# Changing an antibody Fv against a bacterial OB-fold protein

The target is an OB-fold nucleic acid binding domain-containing protein from unclassified Bdellovibrionales, possibly just one domain of it.

Target sequence: MKASKLNVVTGILSPISWNTNNEVVEYSVYTDKDEDILLKGKNLDSNFRFFKNQKVKVSGNFLSSSSDLRVFQASRIEKSDDTV

Starting Fv, with each chain numbered sequentially: VH: QVQLVQSGAEVKKPGSSVKVSCKASGGTSSTYRISWVRQAPGQGLEWMGWIYASVGITNYAQKFQGRVIITADESSNTAYMELNSLKSEDTAVYYCAKGIYERDGNISYLAGRQFAIWGQGTMVTVSS VL: DIVLTQTPLSLPVSLGDQASISCRSSQSLLDNNGFTRLHWYLQKPGQSPKLLIYKVSNRASGVPDRFSGSGSGTDFTLKISRVEAEDLGVYFCSQDLYFYLPTFGAGTKLELK

Predicted starting complex, target first:
């Protein structure tokens, strides 16, 4: 069985929603095309908090949507400050 | 081609609430990031919050936390801003606004951060 | 919060003059995608604001080429090469480095002498 290659989205990990305790509950990847791609992946909450406002590469899959707001199911997140 | 049309002017008493509507037309998508910005008479612009309509995700400026509720109805392409516990200081013109991206082949991005498209404004007067 | 300071607050001109408006940010507006998130809006009397310039120097659709923006880091300038009557109104700079905290400058009123 071949492993499928995951999609990668790159951009700034941006907080976009807070609960009443001022904790971030939703993140997006803000790309260099001015697009916010909504992230899903609750098992990654500590990783999202760690990378907040940093440039990241997020591996995962796009979810089906009929809207202009793309939604990405994140499997892995890593810093994208690599210049090479 | 995309236009934002807002509901009409309102006169309110202190302590009451107002709900302003913002209908998008000319677009093909029901999912927008819609921001609300207000301007008191003779004053500058003040961001209140935004909504991603398709998923109902909101964000509010701290000044308005607990008083503002932003909602959307995808079936009518309409966003709403409700401001509660009105004070005379809330007298202002209320604008809805959204960004726009340049089109990229088959994709249209409607959630840009700069405010490229503005509604005509809704005057809300709060008088005792 | 990021504070934007505009100078001057009022700019009297004659038609045909060159006009220059300054916006200074309390911190760098350069994002980690390499874009500087400073924008300019014009609000004509009795009208909604209109986007003129986004990301420092990019003219919005339909904006005449007599408008130009420049700057980097914390210092930004909007220039009008030849002021026309339709250019009169209040100019606001704006930033959205963190889009959950957008802010506006206090405005510069461009008006006839």

The site spanned strands bearing target I12, I16, W18, Y30, D34 and D36, plus nearby loops. Every structure and every effect on binding described here was computed, and none was measured. Each design was compared with the incumbent, the best so far.

## Heavy R33K + heavy G112H + light K55S

Heavy R33 and light K55 formed salt bridges with target D36 and D34, respectively; heavy G112 grazed D34. The predicted effect was strongly negative. No reliable pose emerged, perhaps because both bridges were disturbed at once.

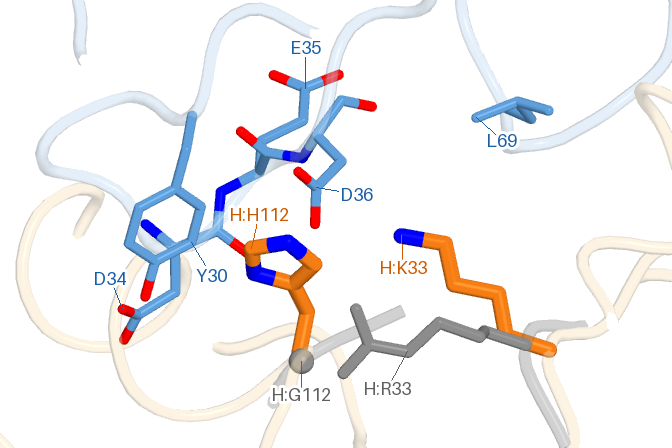
Heavy R33K + G112H overlaid on the earlier pose near target D34 and D36, with old side chains gray, new ones orange and target residues blue. These views use one predicted model apiece and draw its polar contacts as dashes; the text counts only contacts that most of the models share.

## Heavy E102R + light F35K + light Y98L

Heavy E102 had no stable contact, while light F35 lay against target D32 and light Y98 against N53. The calculation favored this design, which became the incumbent. Heavy R102 bridged to target D34 and hydrogen-bonded to the K33 backbone, light K35 bonded to the D32 backbone, and light L98 had no lasting partner. Added positive charge plausibly suited this acidic stretch.

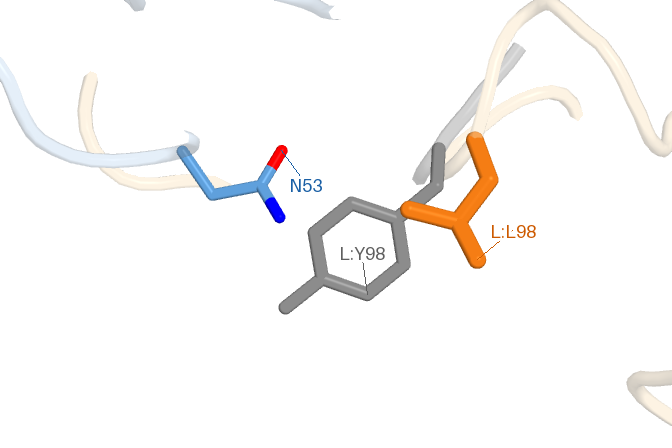
Light Y98L beside target N53.

## Heavy I57T + heavy S108Y + light F99L

Heavy I57 rested on target E26 and L38, heavy S108 brushed S67 and D68, and light F99 covered I16. These changes were heavily disfavored by the calculation. Without a dependable pose, lost hydrophobic packing could not be distinguished from crowding by the tyrosine.

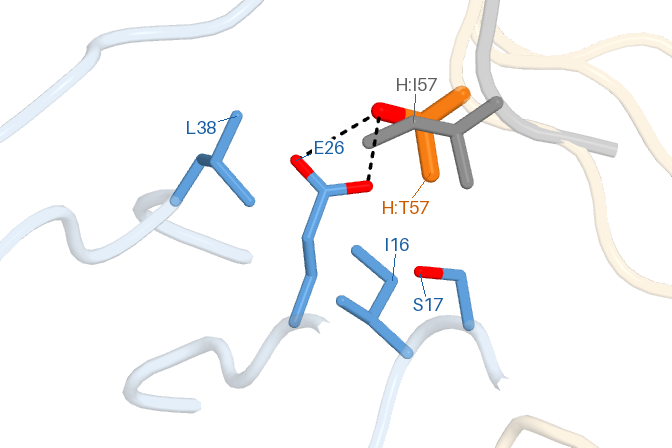
Heavy I57T near target E26 and L38.

## Light N32L + light L101R

Light N32 touched target I12 and hydrogen-bonded to the N53 backbone; light L101 made no consistent contact. The predicted effect was positive, and both changes were carried forward. Light L32 packed against target I12 and Q54, while light R101 lay on W18 and hydrogen-bonded to N22. Leucine probably suited the nonpolar I12, and arginine's length let it reach both a ring and a polar partner.

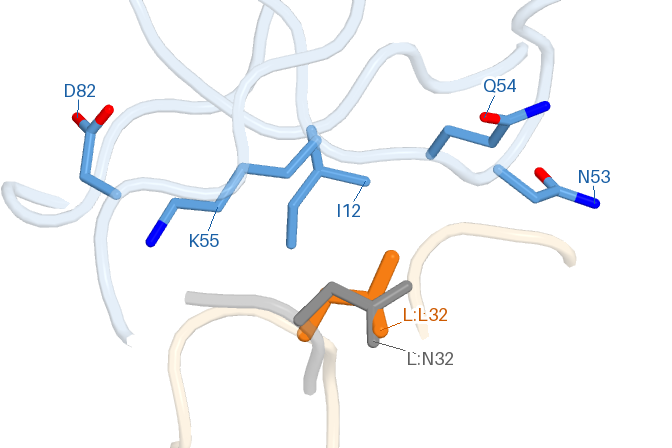
Light N32L among target I12, N53 and Q54.

## Heavy Y32L + light F99I

Heavy Y32 skimmed target D68, and light F99 now sat against N53. The calculation disfavored the pair. Heavy L32 packed on D68, light I99 scarcely reached P15, and heavy Q65 lost its hydrogen bond to the target N19 backbone. Leucine may have been a poor neighbor for a carboxylate.

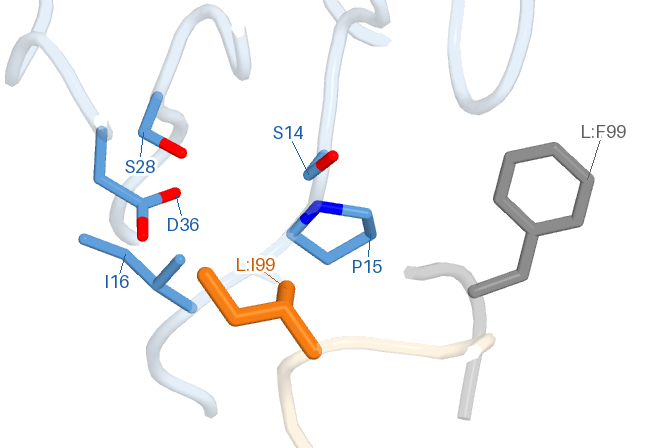
Light F99I near target P15, with the old binder overlaid on the new pose.

## Heavy R113L + light D31V

Heavy R113 hydrogen-bonded to target S14, lay on Y30 and formed a salt bridge with D36; light D31 touched I12. A large negative effect was predicted. Heavy L113 held no contact, light V31 shifted to Y30, and light N33 lost its bond to the Y30 backbone. Leucine could not supply arginine's polar interactions, though either change could have been costly.

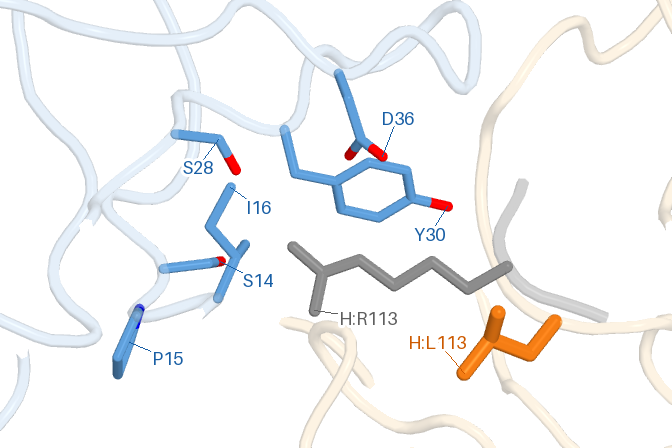
Heavy R113L near target S14, Y30 and D36.

## Heavy Y32S + heavy I57L + light L32S

Heavy Y32 grazed target D68, heavy I57 contacted E26 and L38, and light L32 covered I12 and Q54. The calculation strongly disfavored this design and gave no trustworthy pose. Removing nonpolar cover from I12 was one possible cause.

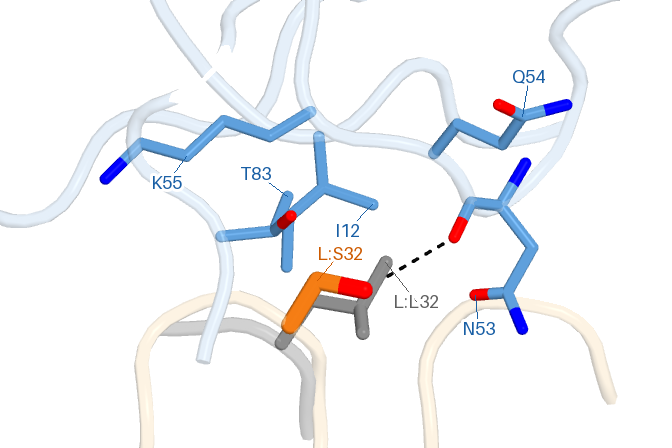
Light L32S near target I12 and Q54.

## Heavy S30W + heavy Y32W + heavy R113G

Heavy S30 and Y32 only brushed target D68, whereas heavy R113 engaged S14, Y30 and D36. The predicted effect was sharply negative. Heavy W32 packed against target E35 and D36, but heavy W30 and G113 found no steady partners. Aromatic bulk apparently did not make up for the missing arginine.

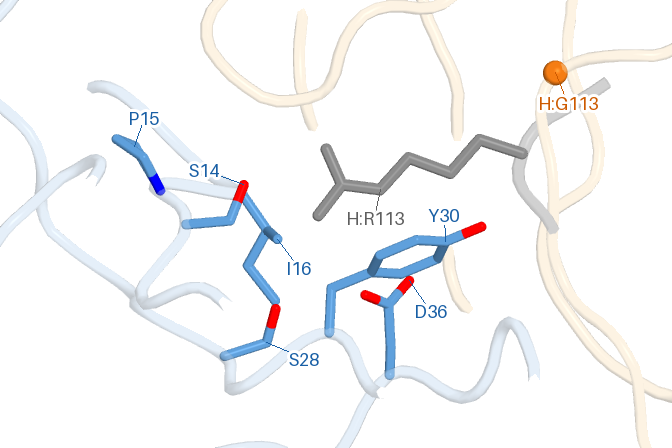
Heavy R113G near target S14, Y30 and D36.

## Heavy Y101N + light V56A + light F99S

Heavy Y101 skimmed target D68, light V56 had no stable contact, and light F99 leaned on N53. Favored by the calculation, this design became the incumbent. Heavy N101 packed on target D36 and hydrogen-bonded to the D36 and D68 backbones. Light S99 met P15, light A56 stayed unengaged, and heavy R113 gained a bond to target S28. Smaller residues may have allowed closer seating, although no change was tested alone.

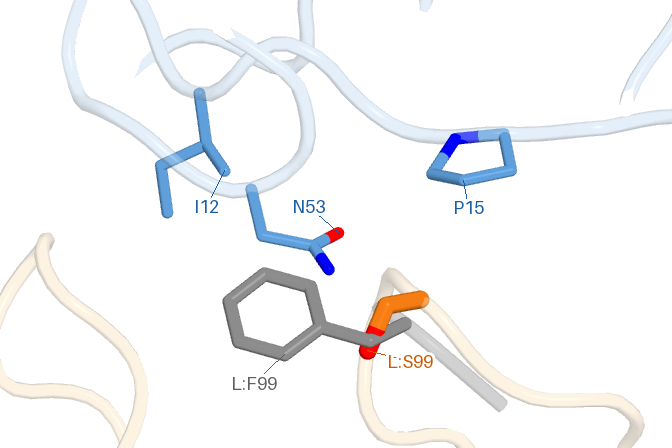
Light F99S near target P15 and N53.

## Heavy T58L + heavy R113Y + light L32V

The heavy T58 backbone hydrogen-bonded to target S17, heavy R113 engaged S14, S28, Y30 and D36, and light L32 touched I12 and Q54. The calculation weighed heavily against these changes. Heavy L58 kept the backbone bond and light V32 retained only I12, while heavy Y113 held nothing. Losing the arginine's network was the likeliest cause.

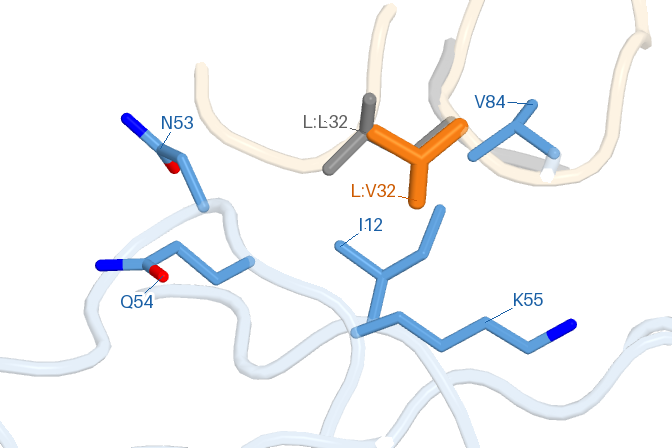
Light L32V near target I12 and Q54.

## Heavy R113G + light K55H + light R101W

Heavy R113 held its network around target D36, light K55 bridged to D34, and light R101 contacted W18 and N22. The predicted effect was negative. Heavy G113 was unengaged, light H55 and W101 merely grazed D34 and W18, and light R37 also lost its D34 bridge. Removing positive charge probably hurt, though the contacts did not explain why the penalty was milder than for earlier heavy R113 replacements.

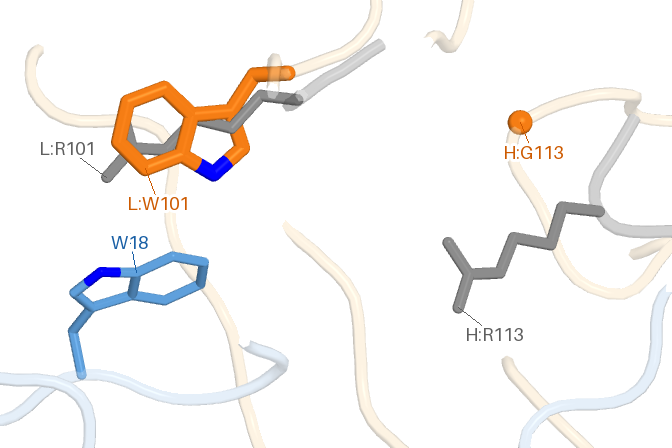
Heavy R113G + light R101W with target W18, the old binder overlaid on the new pose.

## Heavy W50Q + heavy N101L + heavy G112L

Heavy W50 packed on target I16 and bonded to its backbone, heavy N101 bonded to the D36 and D68 backbones, and heavy G112 brushed Y30 and D34. This combination was disfavored by the calculation. Heavy Q50 hardly reached I16, L101 only packed on D68, and L112 had no firm contact. The lost ring packing and hydrogen bonds likely contributed.

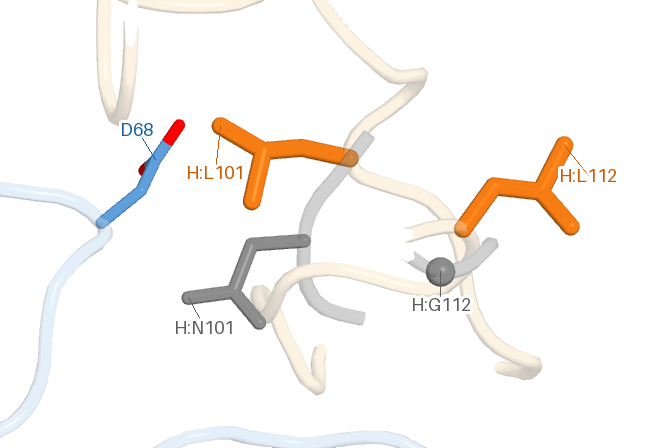
Heavy N101L + G112L with target D68, the old binder overlaid on the new pose.

## Heavy S54D + light S99I + light Y100F

Heavy S54 grazed target L69, light S99 sat on P15, and light Y100 skimmed W18. The effect was predicted to be negative. Heavy D54 hydrogen-bonded to S67, and light I99 and F100 packed on I16 and W18. However, heavy W50 and R113 lost their bonds to I16 and S28, and heavy R102 approached the like-charged target R70. These shifts may have outweighed the new contacts.

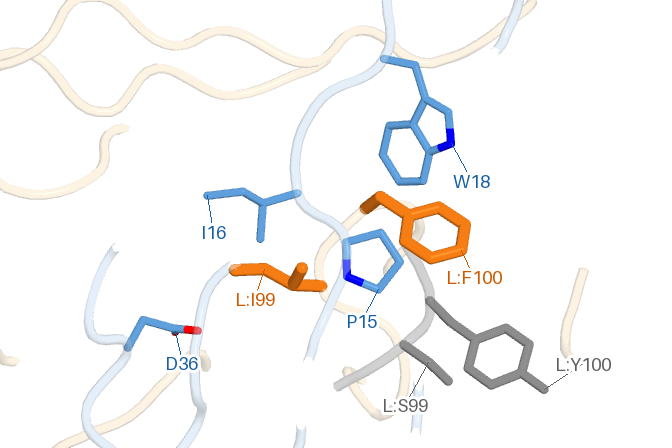
Light S99I + Y100F near target P15, I16 and W18, the old binder overlaid on the new pose.

## Heavy S29N + light D31R

Heavy S29 brushed target D68, and light D31 lay against I12. The pair was strongly disfavored by the calculation. Heavy N29 had no lasting contact, light R31 moved to Y30, and light N33 lost I12, D32 and its Y30 backbone bond. That bond had also vanished with light D31V, suggesting that the aspartate helped position this loop.

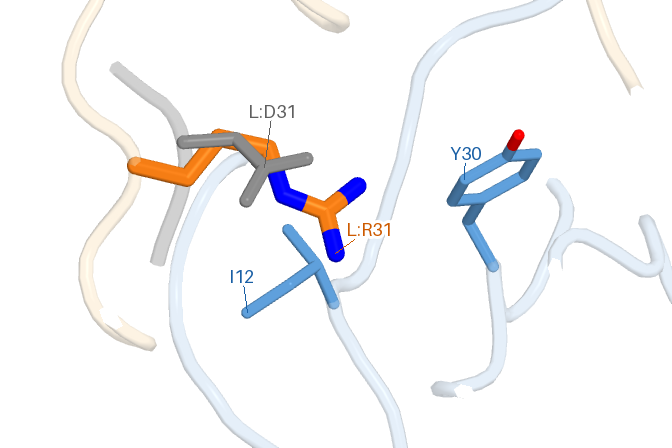
Light D31R near target I12 and Y30.

## Heavy N101T + light R37H + light R101H

Heavy N101 bonded to the target D36 and D68 backbones, light R37 touched Y30 and bridged to D34, and light R101 engaged W18 and N22. The predicted effect was roughly neutral, so the incumbent stayed. Heavy T101 just reached D68, light H37 kept only Y30, and light H101 disengaged. The contacts did not explain why these losses cost so little.

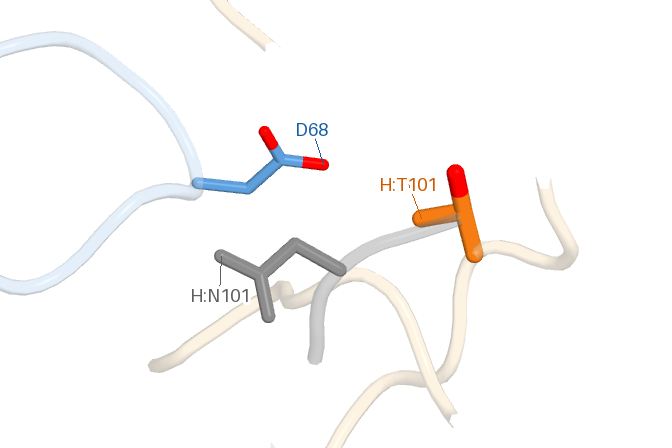
Heavy N101T with target D68, the old binder overlaid on the new pose.

## Heavy T28H + heavy S30R + heavy I57K

Heavy T28 had no stable partner, heavy S30 skimmed target D68, and heavy I57 rested on E26 and L38. The calculation was essentially indifferent, and the changes were not kept. Heavy H28 and R30 were unengaged, while heavy K57 retained only E26. Lysine beside an acid may have offset the lost L38 packing.

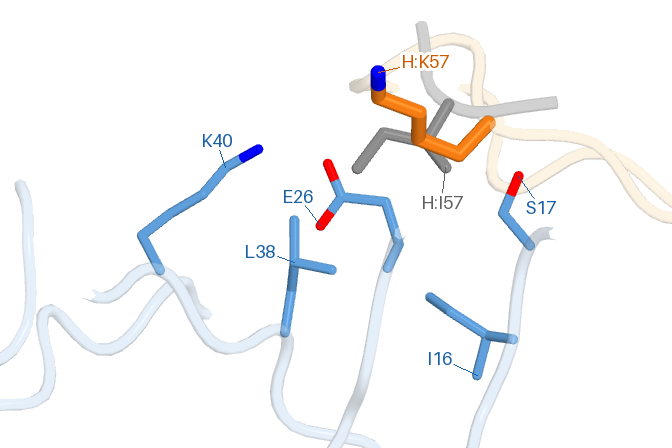
Heavy I57K near target E26 and L38.

## The resulting Fv

The best design carried heavy Y101N + E102R and light N32L + F35K + V56A + Y98L + F99S + L101R. It had a confidently modelled interface and was strongly favored over the start by the calculation.

Final sequence: VH: QVQLVQSGAEVKKPGSSVKVSCKASGGTSSTYRISWVRQAPGQGLEWMGWIYASVGITNYAQKFQGRVIITADESSNTAYMELNSLKSEDTAVYYCAKGINRRDGNISYLAGRQFAIWGQGTMVTVSS VL: DIVLTQTPLSLPVSLGDQASISCRSSQSLLDLNGKTRLHWYLQKPGQSPKLLIYKASNRASGVPDRFSGSGSGTDFTLKISRVEAEDLGVYFCSQDLLSYRPTFGAGTKLELK

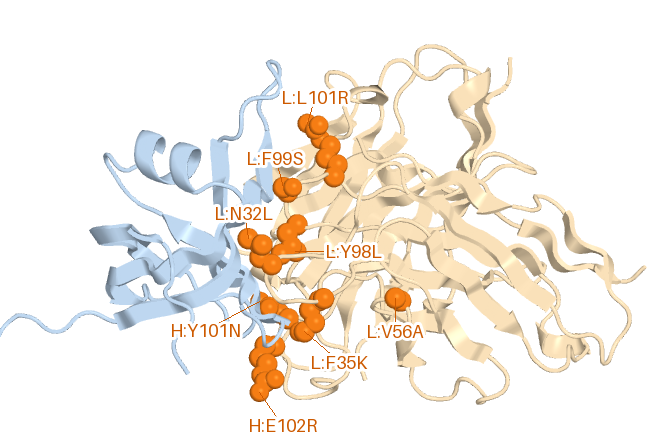
The whole final complex, with the target pale blue, the binder pale orange and changed side chains as orange spheres.

## What the target wants

The predictions favored positive charge facing target D34 and D36, above all from heavy R113, which also reached S14, S28 and Y30. Every design replacing it fared worse, as did those replacing light K55 or D31, though always alongside other changes.

They also favored nonpolar cover for target I12, I16 and L69, supplied by light L32 and heavy W50, Y52 and V55, and a small side chain at light 99 beside target P15. Hydrogen bonds to the target backbone came from heavy W50 and N101 and light N33 and K35. Heavy N101 and light R37 and R101 appeared replaceable together by threonine and histidines, without gain.

The predictions argued against trading the charged anchors for neutral residues, putting larger aliphatic groups at light 99, and adding packing at the expense of existing hydrogen bonds.